# Designing a minibinder for a family 2 G-protein coupled receptor domain protein

The target is a G-protein coupled receptors family 2 profile 1 domain-containing protein from Percomorphaceae.

Target sequence: MSLQCAMASGKVLEETYLKWVQYKDDCVRMIENEPLPQGLFCNRTFDRYACWPDTPAGSMVNISCPFYLPWYDKVSQGAVRRLCGSDGLWERGDNGQVWRDMTQCEEEEVTKLHCTRNYIHANLFLSLILRAVSVIIKDTMLDATGEEKS

Starting binder: DDDDDEEDLIMTLMTIIMILALYLIKHGDGEDADEKLEKLYNLAQKLQFGDFDEKDFEELFSIIKDILASQ

A model of the two together, with the target as the first chain:
């Protein structure tokens, strides 16, 4: 059952990254090899998360959730979506970035609860990292001004 | 006791690296994000094999700072 805190393991990170590289390489191959479509299309692209095909202007495209996701087994039937505008440009959201609906591909809240300790630690640790880096920067500045001491 | 603190630190850093990598996969832009992803992978490998030093910590923090600033 348990990808509980497995997201924090080096094995899961390695598997995710290697699968992501495979996904990226497959996408680059599709982009380079597929024939150019007729008409007005949003251009095929890899947005680092998903591989988007040429999509007719004025239409929505659905693609499967990326297989490299650590929780892919739970979202394998889901899709991520984009909208191609009538002008042949991918529609953008309010933040100015290309709009994309990833909600069917997100990790469930129950799984997040199993790794609550790590998420809490990550938030608290960011605060501690900032404090620790301030100390390290101070020590480094002192070393730089006084050179290497014995 | 220091061993317990070190294991907690390693687990926390690995979790942060994973969170950052997935964030860059979802929201990163351009070649800068690809470079950061590769750096995060290398940092995770160093952390997993016990080669993580102060310079690696500074690199991780630099990546965190850049990502937070881009929000």
């Amino acid at each position: 059952m348990s990808l509980q805190c497995a997201m924090a393991s080096g094995k899961v990170l390695e598997e995710t990254y290697l699968k992501w590289v495979q996904y990226k390489d497959d996408c680059v191959r599709m982009i380079e090899n597929e024939p150019l479509p007729q008409g007005l299309f949003c251009n095929r692209t890899f947005d680092r998360y998903a591989c988007w095909p040429d999509t007719p202007a004025g239409s929505m495209v659905n693609i499967s959730c990326p297989f490299y996701l650590p929780w892919y087994d739970k979202v394998s039937q889901g899709a991520v979506r984009r909208l191609c505008g009538s002008d042949g440009l991918w529609e953008r959201g309010d933040n100015g970035q290309v709009w994309r609906d990833m909600t069917q591909c997100e990790e469930e809240e129950v799984t997040k609860l199993h790794c609550t300790r790590n998420y809490i630690h990550a938030n608290l640790f960011l605060s501690l990292i900032l404090r620790a880096v301030s100390v390290i920067i101070k020590d480094t500045m002192l070393d730089a001004t006084g050179e290497e001491k014995s | 006791d220091d061993d317990d603190d070190e294991e907690d630190l390693i687990m926390t850093l690995m979790t942060i690296i994973m969170i950052l990598a997935l964030y860059l996969i979802k929201h990163g832009d351009g070649e800068d994000a690809d470079e950061k992803l590769e750096k995060l992978y290398n940092l995770a490998q160093k952390l997993q094999f016990g080669d993580f030093d102060e310079k690696d910590f500074e690199e991780l923090f630099s990546i965190i700072k850049d990502i937070l600033a881009s929000q």

All structures and binding outcomes here are computed predictions, not laboratory measurements.

## Trial 1

What follows from changing the binder's Met18 to Leu in helix 1 and Phe61 to Met in helix 3? The pair is predicted to weaken binding, so the starting binder remains the parent sequence. Leu18 still meets target Val12 and Leu13, but Met61 keeps target Ile129 while losing Val133. The binder also shifts, and neither change can be blamed alone.

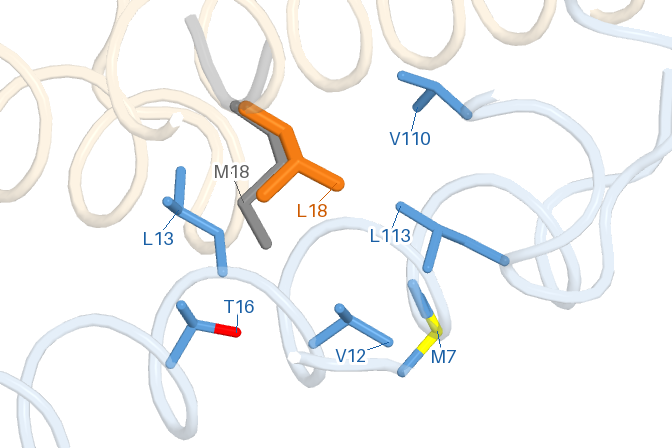
Met18 to Leu near target Val12 and Leu13, with the old side chain gray, the new one orange and target residues blue. Here and below, any dashes link polar atoms that lie close in one sampled model; the discussion ignores those that don't recur across predictions.

## Trial 2

Does helix 1 benefit from an aromatic ring, Leu24 to Phe? This is expected to reduce affinity. Both side chains only graze target Arg48, so the contacts do not explain the loss.

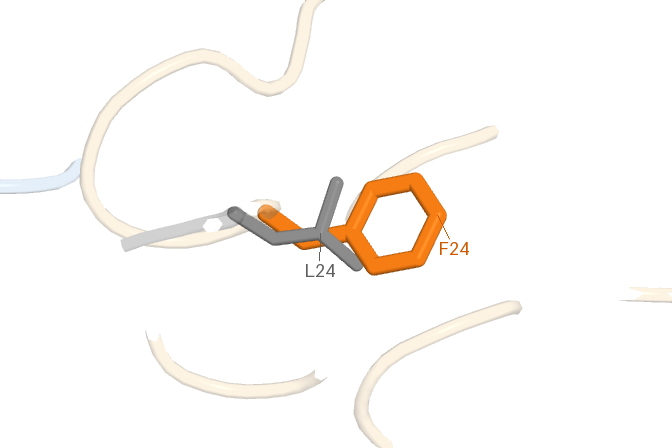
Leu24 to Phe, with no target residue close enough to draw.

## Trial 3

What about Met11 to Ile in helix 1 with Asp34 to Pro in helix 2? Predicted binding weakens sharply. In the parent sequence, Met11 rests against target Ala8 and Asn118, and Asp34 forms salt bridges with target Lys24 and Arg48. The variant cannot be placed reliably. Proline removes the charge and may distort the helix, though Ile11 could contribute.

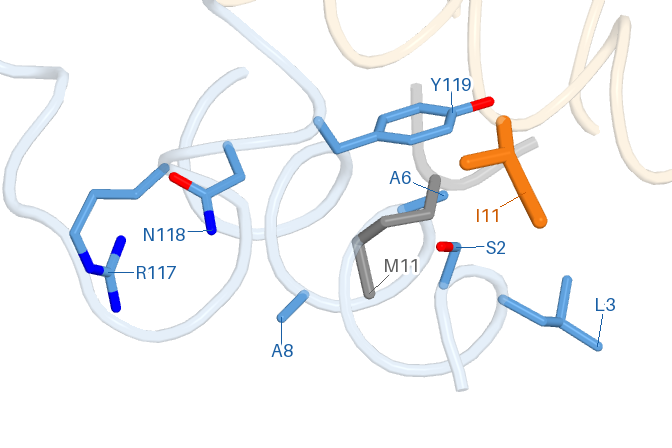
Met11 to Ile near target Ala8 and Asn118.

## Trial 4

How does helix 2 fare with smaller side chains, Asp34 to Ser and Leu37 to Val? Affinity is expected to fall steeply, and no dependable complex emerges. Serine cannot form the salt bridges, and valine may be too short to reach target Trp20 as leucine does.

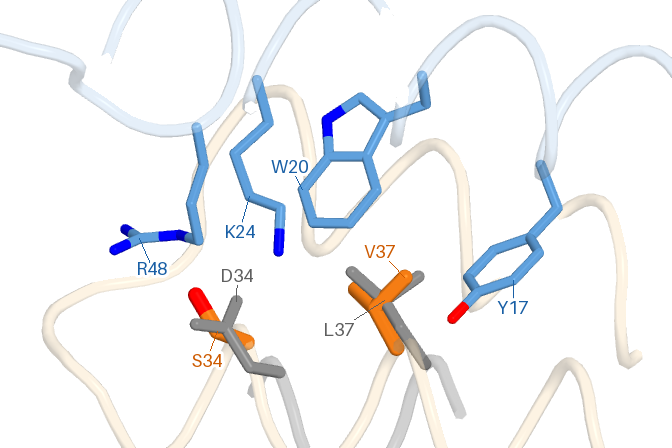
Asp34 to Ser and Leu37 to Val near target Trp20, Lys24 and Arg48.

## Trial 5

What do Thr12 to Ser and Ile25 to Asp do in helix 1? They are predicted to weaken binding greatly, leaving the binder's position uncertain. In the parent sequence, Thr12 touches target His121, while Ile25 nestles among target Trp20, Tyr49 and Tyr68 and shares a backbone hydrogen bond with Tyr49. Burying a charge among those rings is probably costly.

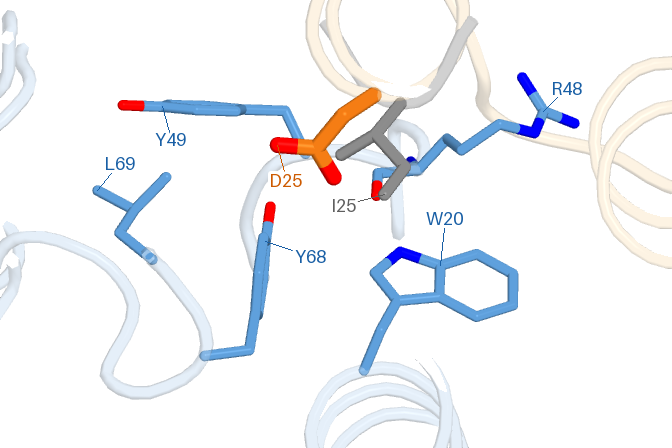
Ile25 to Asp, laid onto the earlier design's pose, near target Trp20, Tyr49 and Tyr68.

## Trial 6

What if two charges are reversed, Asp34 to Arg and, in helix 3, Glu58 to Arg? A large drop in affinity is expected, with no trustworthy bound structure. Glu58 has no stable target partner, whereas Arg34 would face the target's positive Lys24 and Arg48. Repulsion there is a plausible cause.

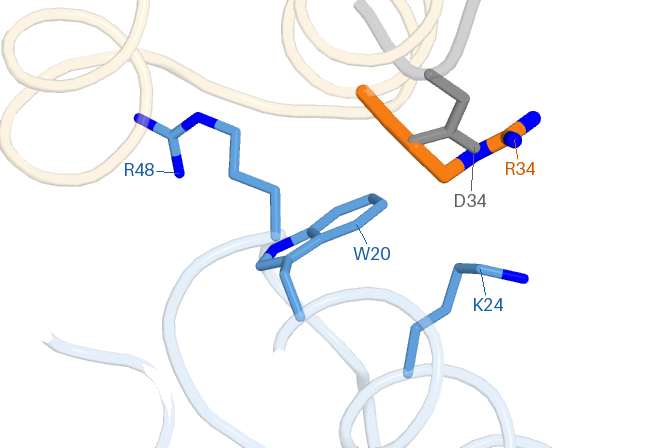
Asp34 to Arg near target Trp20, Lys24 and Arg48.

## Trial 7

Does helix 1 benefit from a polar side chain, Met14 to Gln? This is predicted to strengthen binding, and the variant becomes the parent sequence. Methionine lies against target Ala8 and Gly10, while glutamine only brushes those residues, Ser9 and Leu13. An amide may suit this stretch of mostly small residues, although no new contact accounts for the gain.

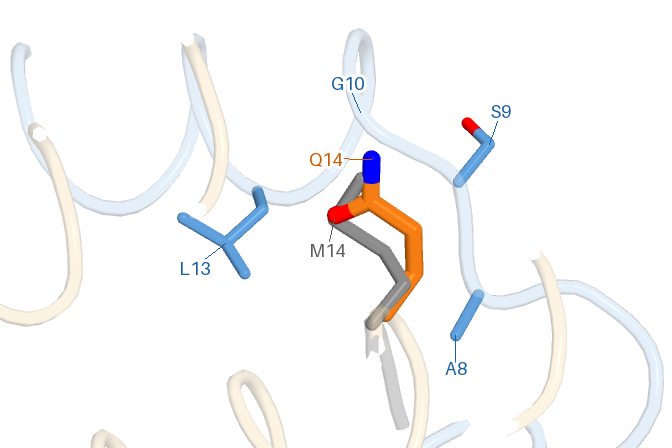
Met14 to Gln near target Ala8, Ser9, Gly10 and Leu13.

## Trial 8

What comes of two new rings in helix 1, Thr12 to Phe and Leu24 to Tyr? They are expected to reduce affinity. Position 12 extends its contact from target Phe125 to Ala122 and Ile129 as well, but Tyr24 still only skims target Arg48, and binder Asp34 loses its bridge to target Lys24. Added packing may not make up for a loss elsewhere.

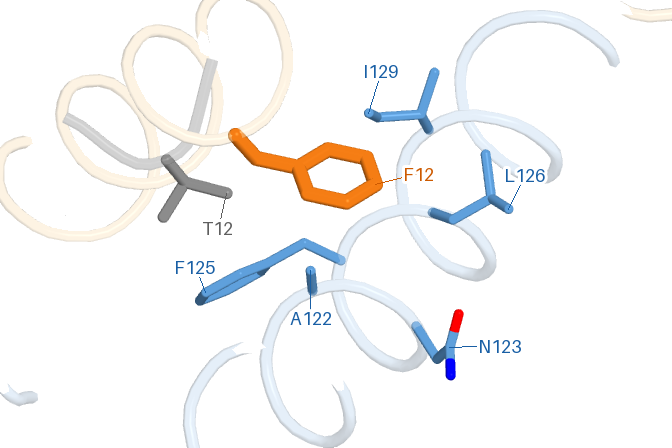
Thr12 to Phe near target Ala122, Phe125 and Ile129.

## Trial 9

How do Gln48 to Arg in helix 2 and Phe61 to Leu in helix 3 fare? They are expected to enhance affinity, and both enter the parent sequence. The binder's new Arg48 keeps the contact with target Gly10, adds Lys11 and forms a salt bridge with Glu14. Position 61 trades target Leu130 and Val133 for Ile129. Binder Gln45 also gains a hydrogen bond to target Glu14, and binder Asp8 a salt bridge to target Arg117. Charge pairing probably helps, but the two changes cannot be separated.

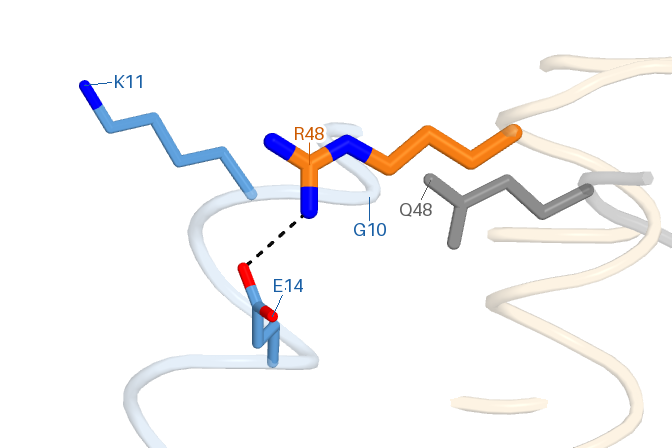
Gln48 to Arg near target Gly10, Lys11 and Glu14.

## Trial 10

What is the effect of Asp8 to Tyr and Leu22 to Tyr, both in helix 1? Binding is predicted to be much weaker. Tyr8 gives up the bridge to target Arg117. Tyr22 keeps target Trp71 and adds Thr16 and Pro70, yet the bond from binder Gln45 to target Glu14 disappears. The lost polar pairs may outweigh the ring's wider reach.

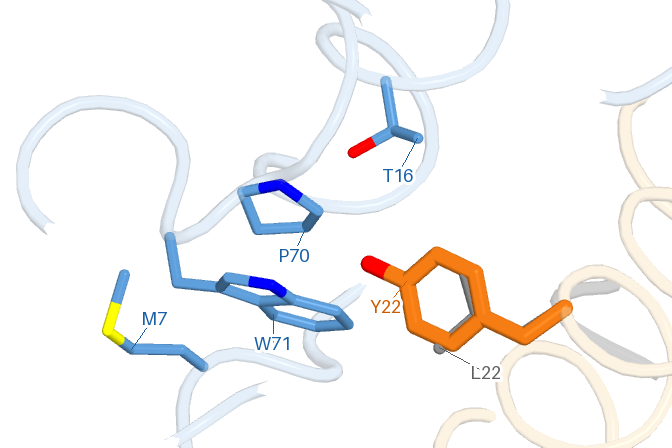
Leu22 to Tyr near target Thr16, Pro70 and Trp71.

## Trial 11

Where do Leu9 to Met and Met11 to Ala, early in helix 1, lead? Predicted binding is essentially unchanged, and the parent sequence stays. Position 9, previously without a steady partner, now grazes target Arg131, while position 11 lets go of target Ala8. The binder shifts and loses its Asp8 salt bridge, suggesting that neither lost contact is essential.

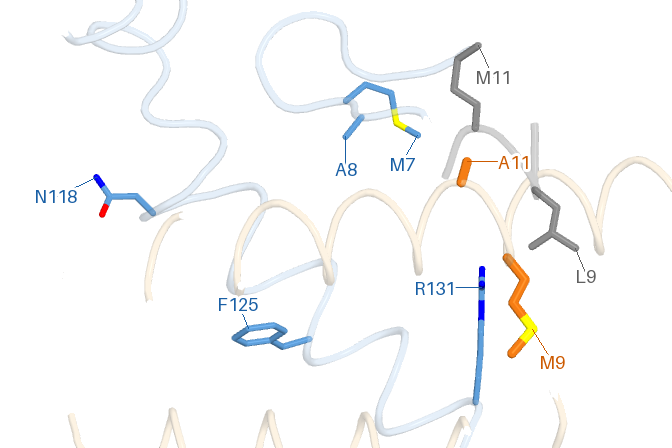
Met11 to Ala and Leu9 to Met near target Ala8 and Arg131.

## Trial 12

How does helix 2 respond to Leu37 to Tyr with Arg48 to His? These are expected to reduce affinity greatly. Tyr37 leaves target Trp20 and Arg48 for Tyr17 and a hydrogen bond to the Leu13 backbone. Binder His48, shorter and mostly neutral, loses all steady contact, including the bridge to target Glu14. Binder Ile25 also parts from target Tyr49, so several anchors give way together.

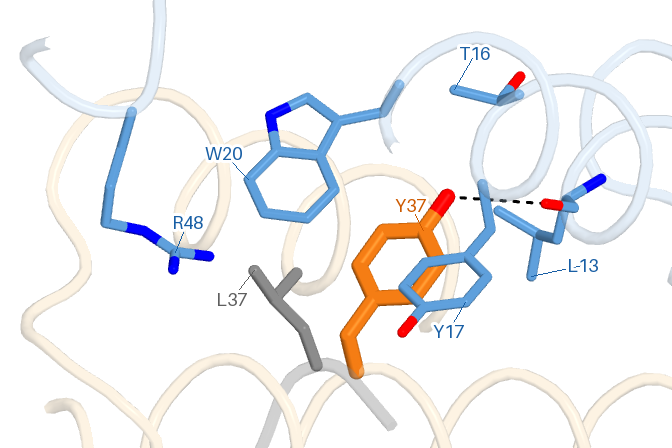
Leu37 to Tyr near target Leu13, Tyr17 and Trp20.

## Trial 13

What about Leu24 to Trp with Asp29 to Tyr, in the loop after helix 1? The pair is predicted to weaken binding markedly. Both original residues lightly touch target Arg48. Trp24 does no more, and Tyr29 meets target Gln97 instead. These contacts leave so large a loss unexplained.

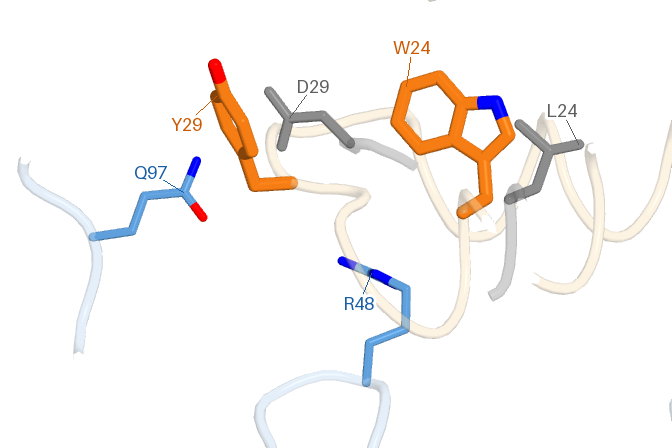
Asp29 to Tyr and Leu24 to Trp near target Arg48 and Gln97.

## Trial 14

Do branched hydrophobic side chains, Asp8 to Leu and Met18 to Ile, suit helix 1? Expected affinity declines. Leu8 loses the bridge to target Arg117, and Ile18 keeps target Leu13 but not Met7 or Val12 as the binder moves. Flexible methionine may fit this patch better, though neither replacement at 18 is tested alone.

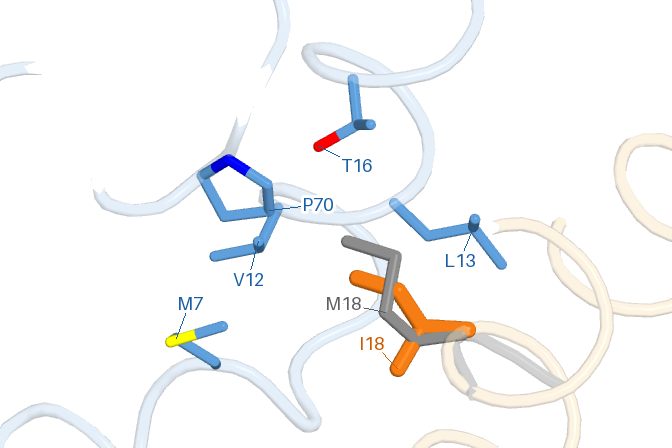
Met18 to Ile, with the old binder laid onto the new pose, near target Met7, Val12 and Leu13.

## Trial 15

What happens on trimming Ile19 to Thr in helix 1 and Ala44 to Gly in helix 2? This is predicted to strengthen binding, and both changes join the parent sequence. Position 19 swaps a faint contact with target Ala122 for one with Met7, position 44 eases off target Leu13, and binder Gln14 settles against target Ala8. Less bulk may let the helices seat differently, but other packing is lost and the cause is unclear.

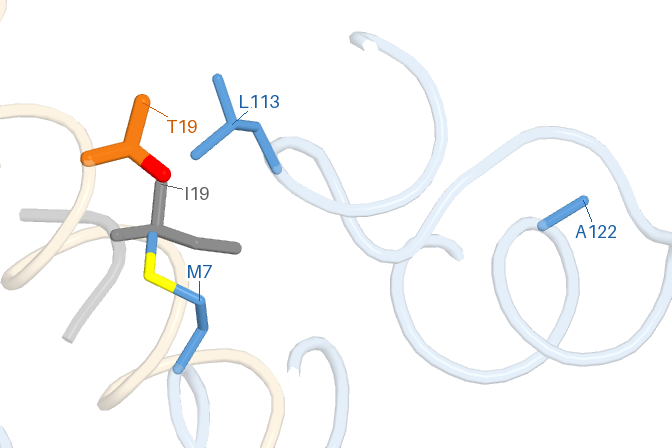
Ile19 to Thr near target Met7, Leu113 and Ala122.

## Trial 16

How does Ile25 to Asp fare alongside Tyr41 to Phe in helix 2? Affinity is expected to drop severely, and the binder finds no reliable placement. Phenylalanine retains the ring that lies against target Glu14 and Tyr17 in the parent sequence. As in trial 5, suspicion therefore falls on putting a charge into the target's aromatic pocket.

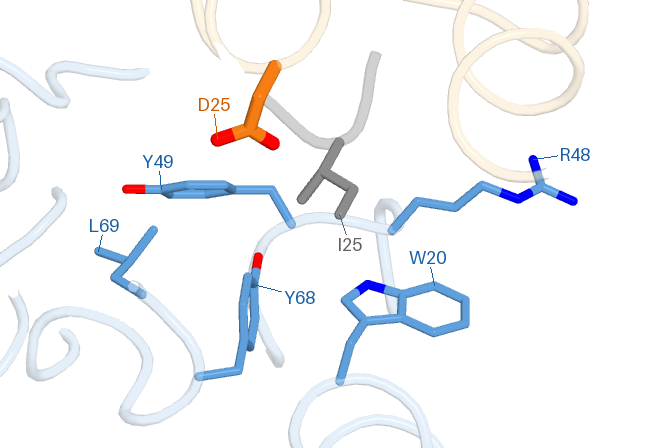
Ile25 to Asp near target Trp20, Tyr49 and Tyr68.

## Trial 17

What does Leu22 to Thr do on its own? It is predicted to weaken binding greatly. Leucine presses against target Met7 and Trp71, whereas threonine holds no steady contact. The binder shifts, and its Met18 also loses target Met7. This site appears to need a hydrophobic side chain with enough reach.

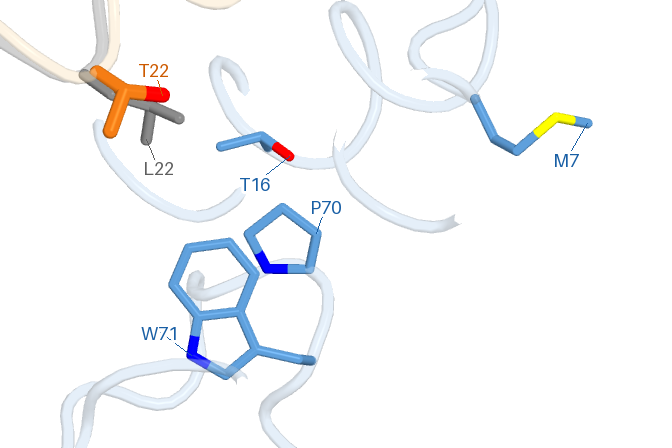
Leu22 to Thr near target Met7 and Trp71.

## Trial 18

What results from the binder changes Ile25 to Gln and Arg48 to His? Expected affinity is far lower, with no credible bound arrangement. Even a neutral polar group may fit poorly among target Trp20, Tyr49 and Tyr68, and histidine probably forfeits the bridge to target Glu14, as in trial 12.

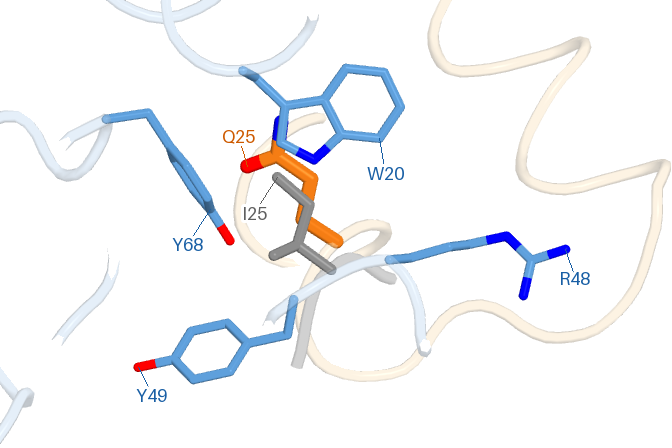
Ile25 to Gln near target Trp20, Tyr49 and Tyr68.

## Trial 19

How do Leu40 to Ala and Arg48 to Lys play out in helix 2? They are predicted to weaken binding. Position 40 only skims target Leu13 either way. Lysine keeps the bridge to target Glu14 but loses the packing against Gly10 and Lys11, and binder Gln45 loses its hydrogen bond. Arginine may therefore offer more than charge, though Ala40 could share the blame.

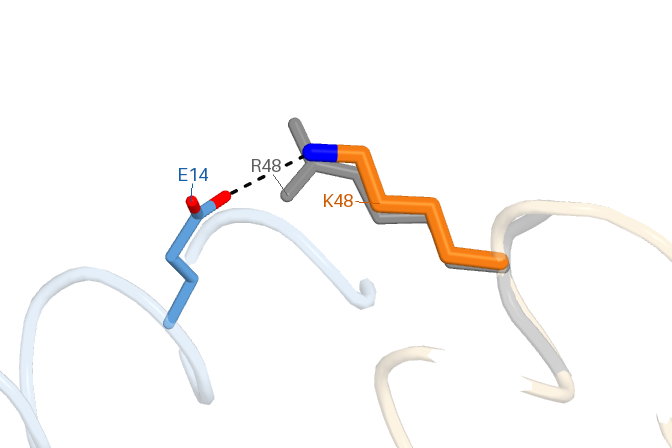
Arg48 to Lys, with the old binder laid onto the new pose, near target Glu14.

## The resulting design

The best design comes from trial 15 and carries Met14 to Gln, Ile19 to Thr, Ala44 to Gly, Gln48 to Arg and Phe61 to Leu. It is predicted to bind far more strongly than the starting binder, through a confidently modelled interface.

Final sequence: DDDDDEEDLIMTLQTIIMTLALYLIKHGDGEDADEKLEKLYNLGQKLRFGDFDEKDFEELLSIIKDILASQ

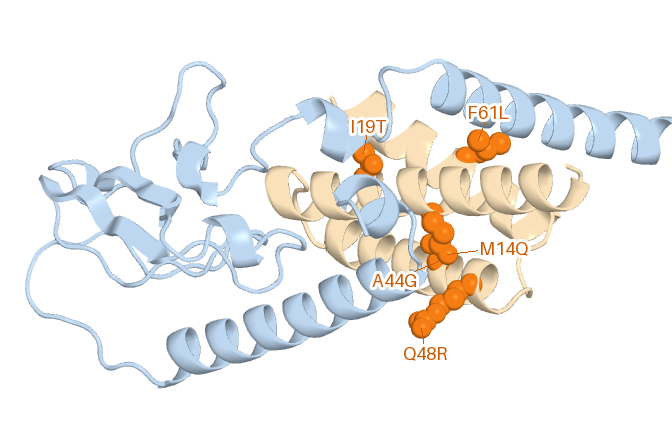
The whole final complex, with the target pale blue, the binder pale orange and side chains that differ from the start as orange spheres.

## What this target wants from a binder

The predictions favor a hydrophobic face on binder helix 1: Met18 against target Met7, Leu13, Thr16 and Pro70; Leu22 against target Met7 and Trp71; and Ile25 among target Trp20, Tyr49 and Tyr68. At binder position 14 they prefer glutamine to methionine. Further along, the backbone of binder Lys26 hydrogen bonds to target Arg100, and that of loop residues Gly28 and Gly30 to target Arg48.

On helix 2 they favor complementary charges, with binder Asp34 facing target Lys24 and Arg48, and binder Arg48, supported by Gln45, facing target Glu14. Between these, binder Leu37 and Tyr41 cover target Trp20 and Tyr17. The smaller Thr19 and Gly44 are favored as a pair.

The predictions argue against polar side chains at binder position 25, a short polar one at 22, aromatic rings at 24, and replacing the binder's Asp34 or Arg48. Only positions 14, 22 and 24 are tested by single changes, so the other preferences are less certain.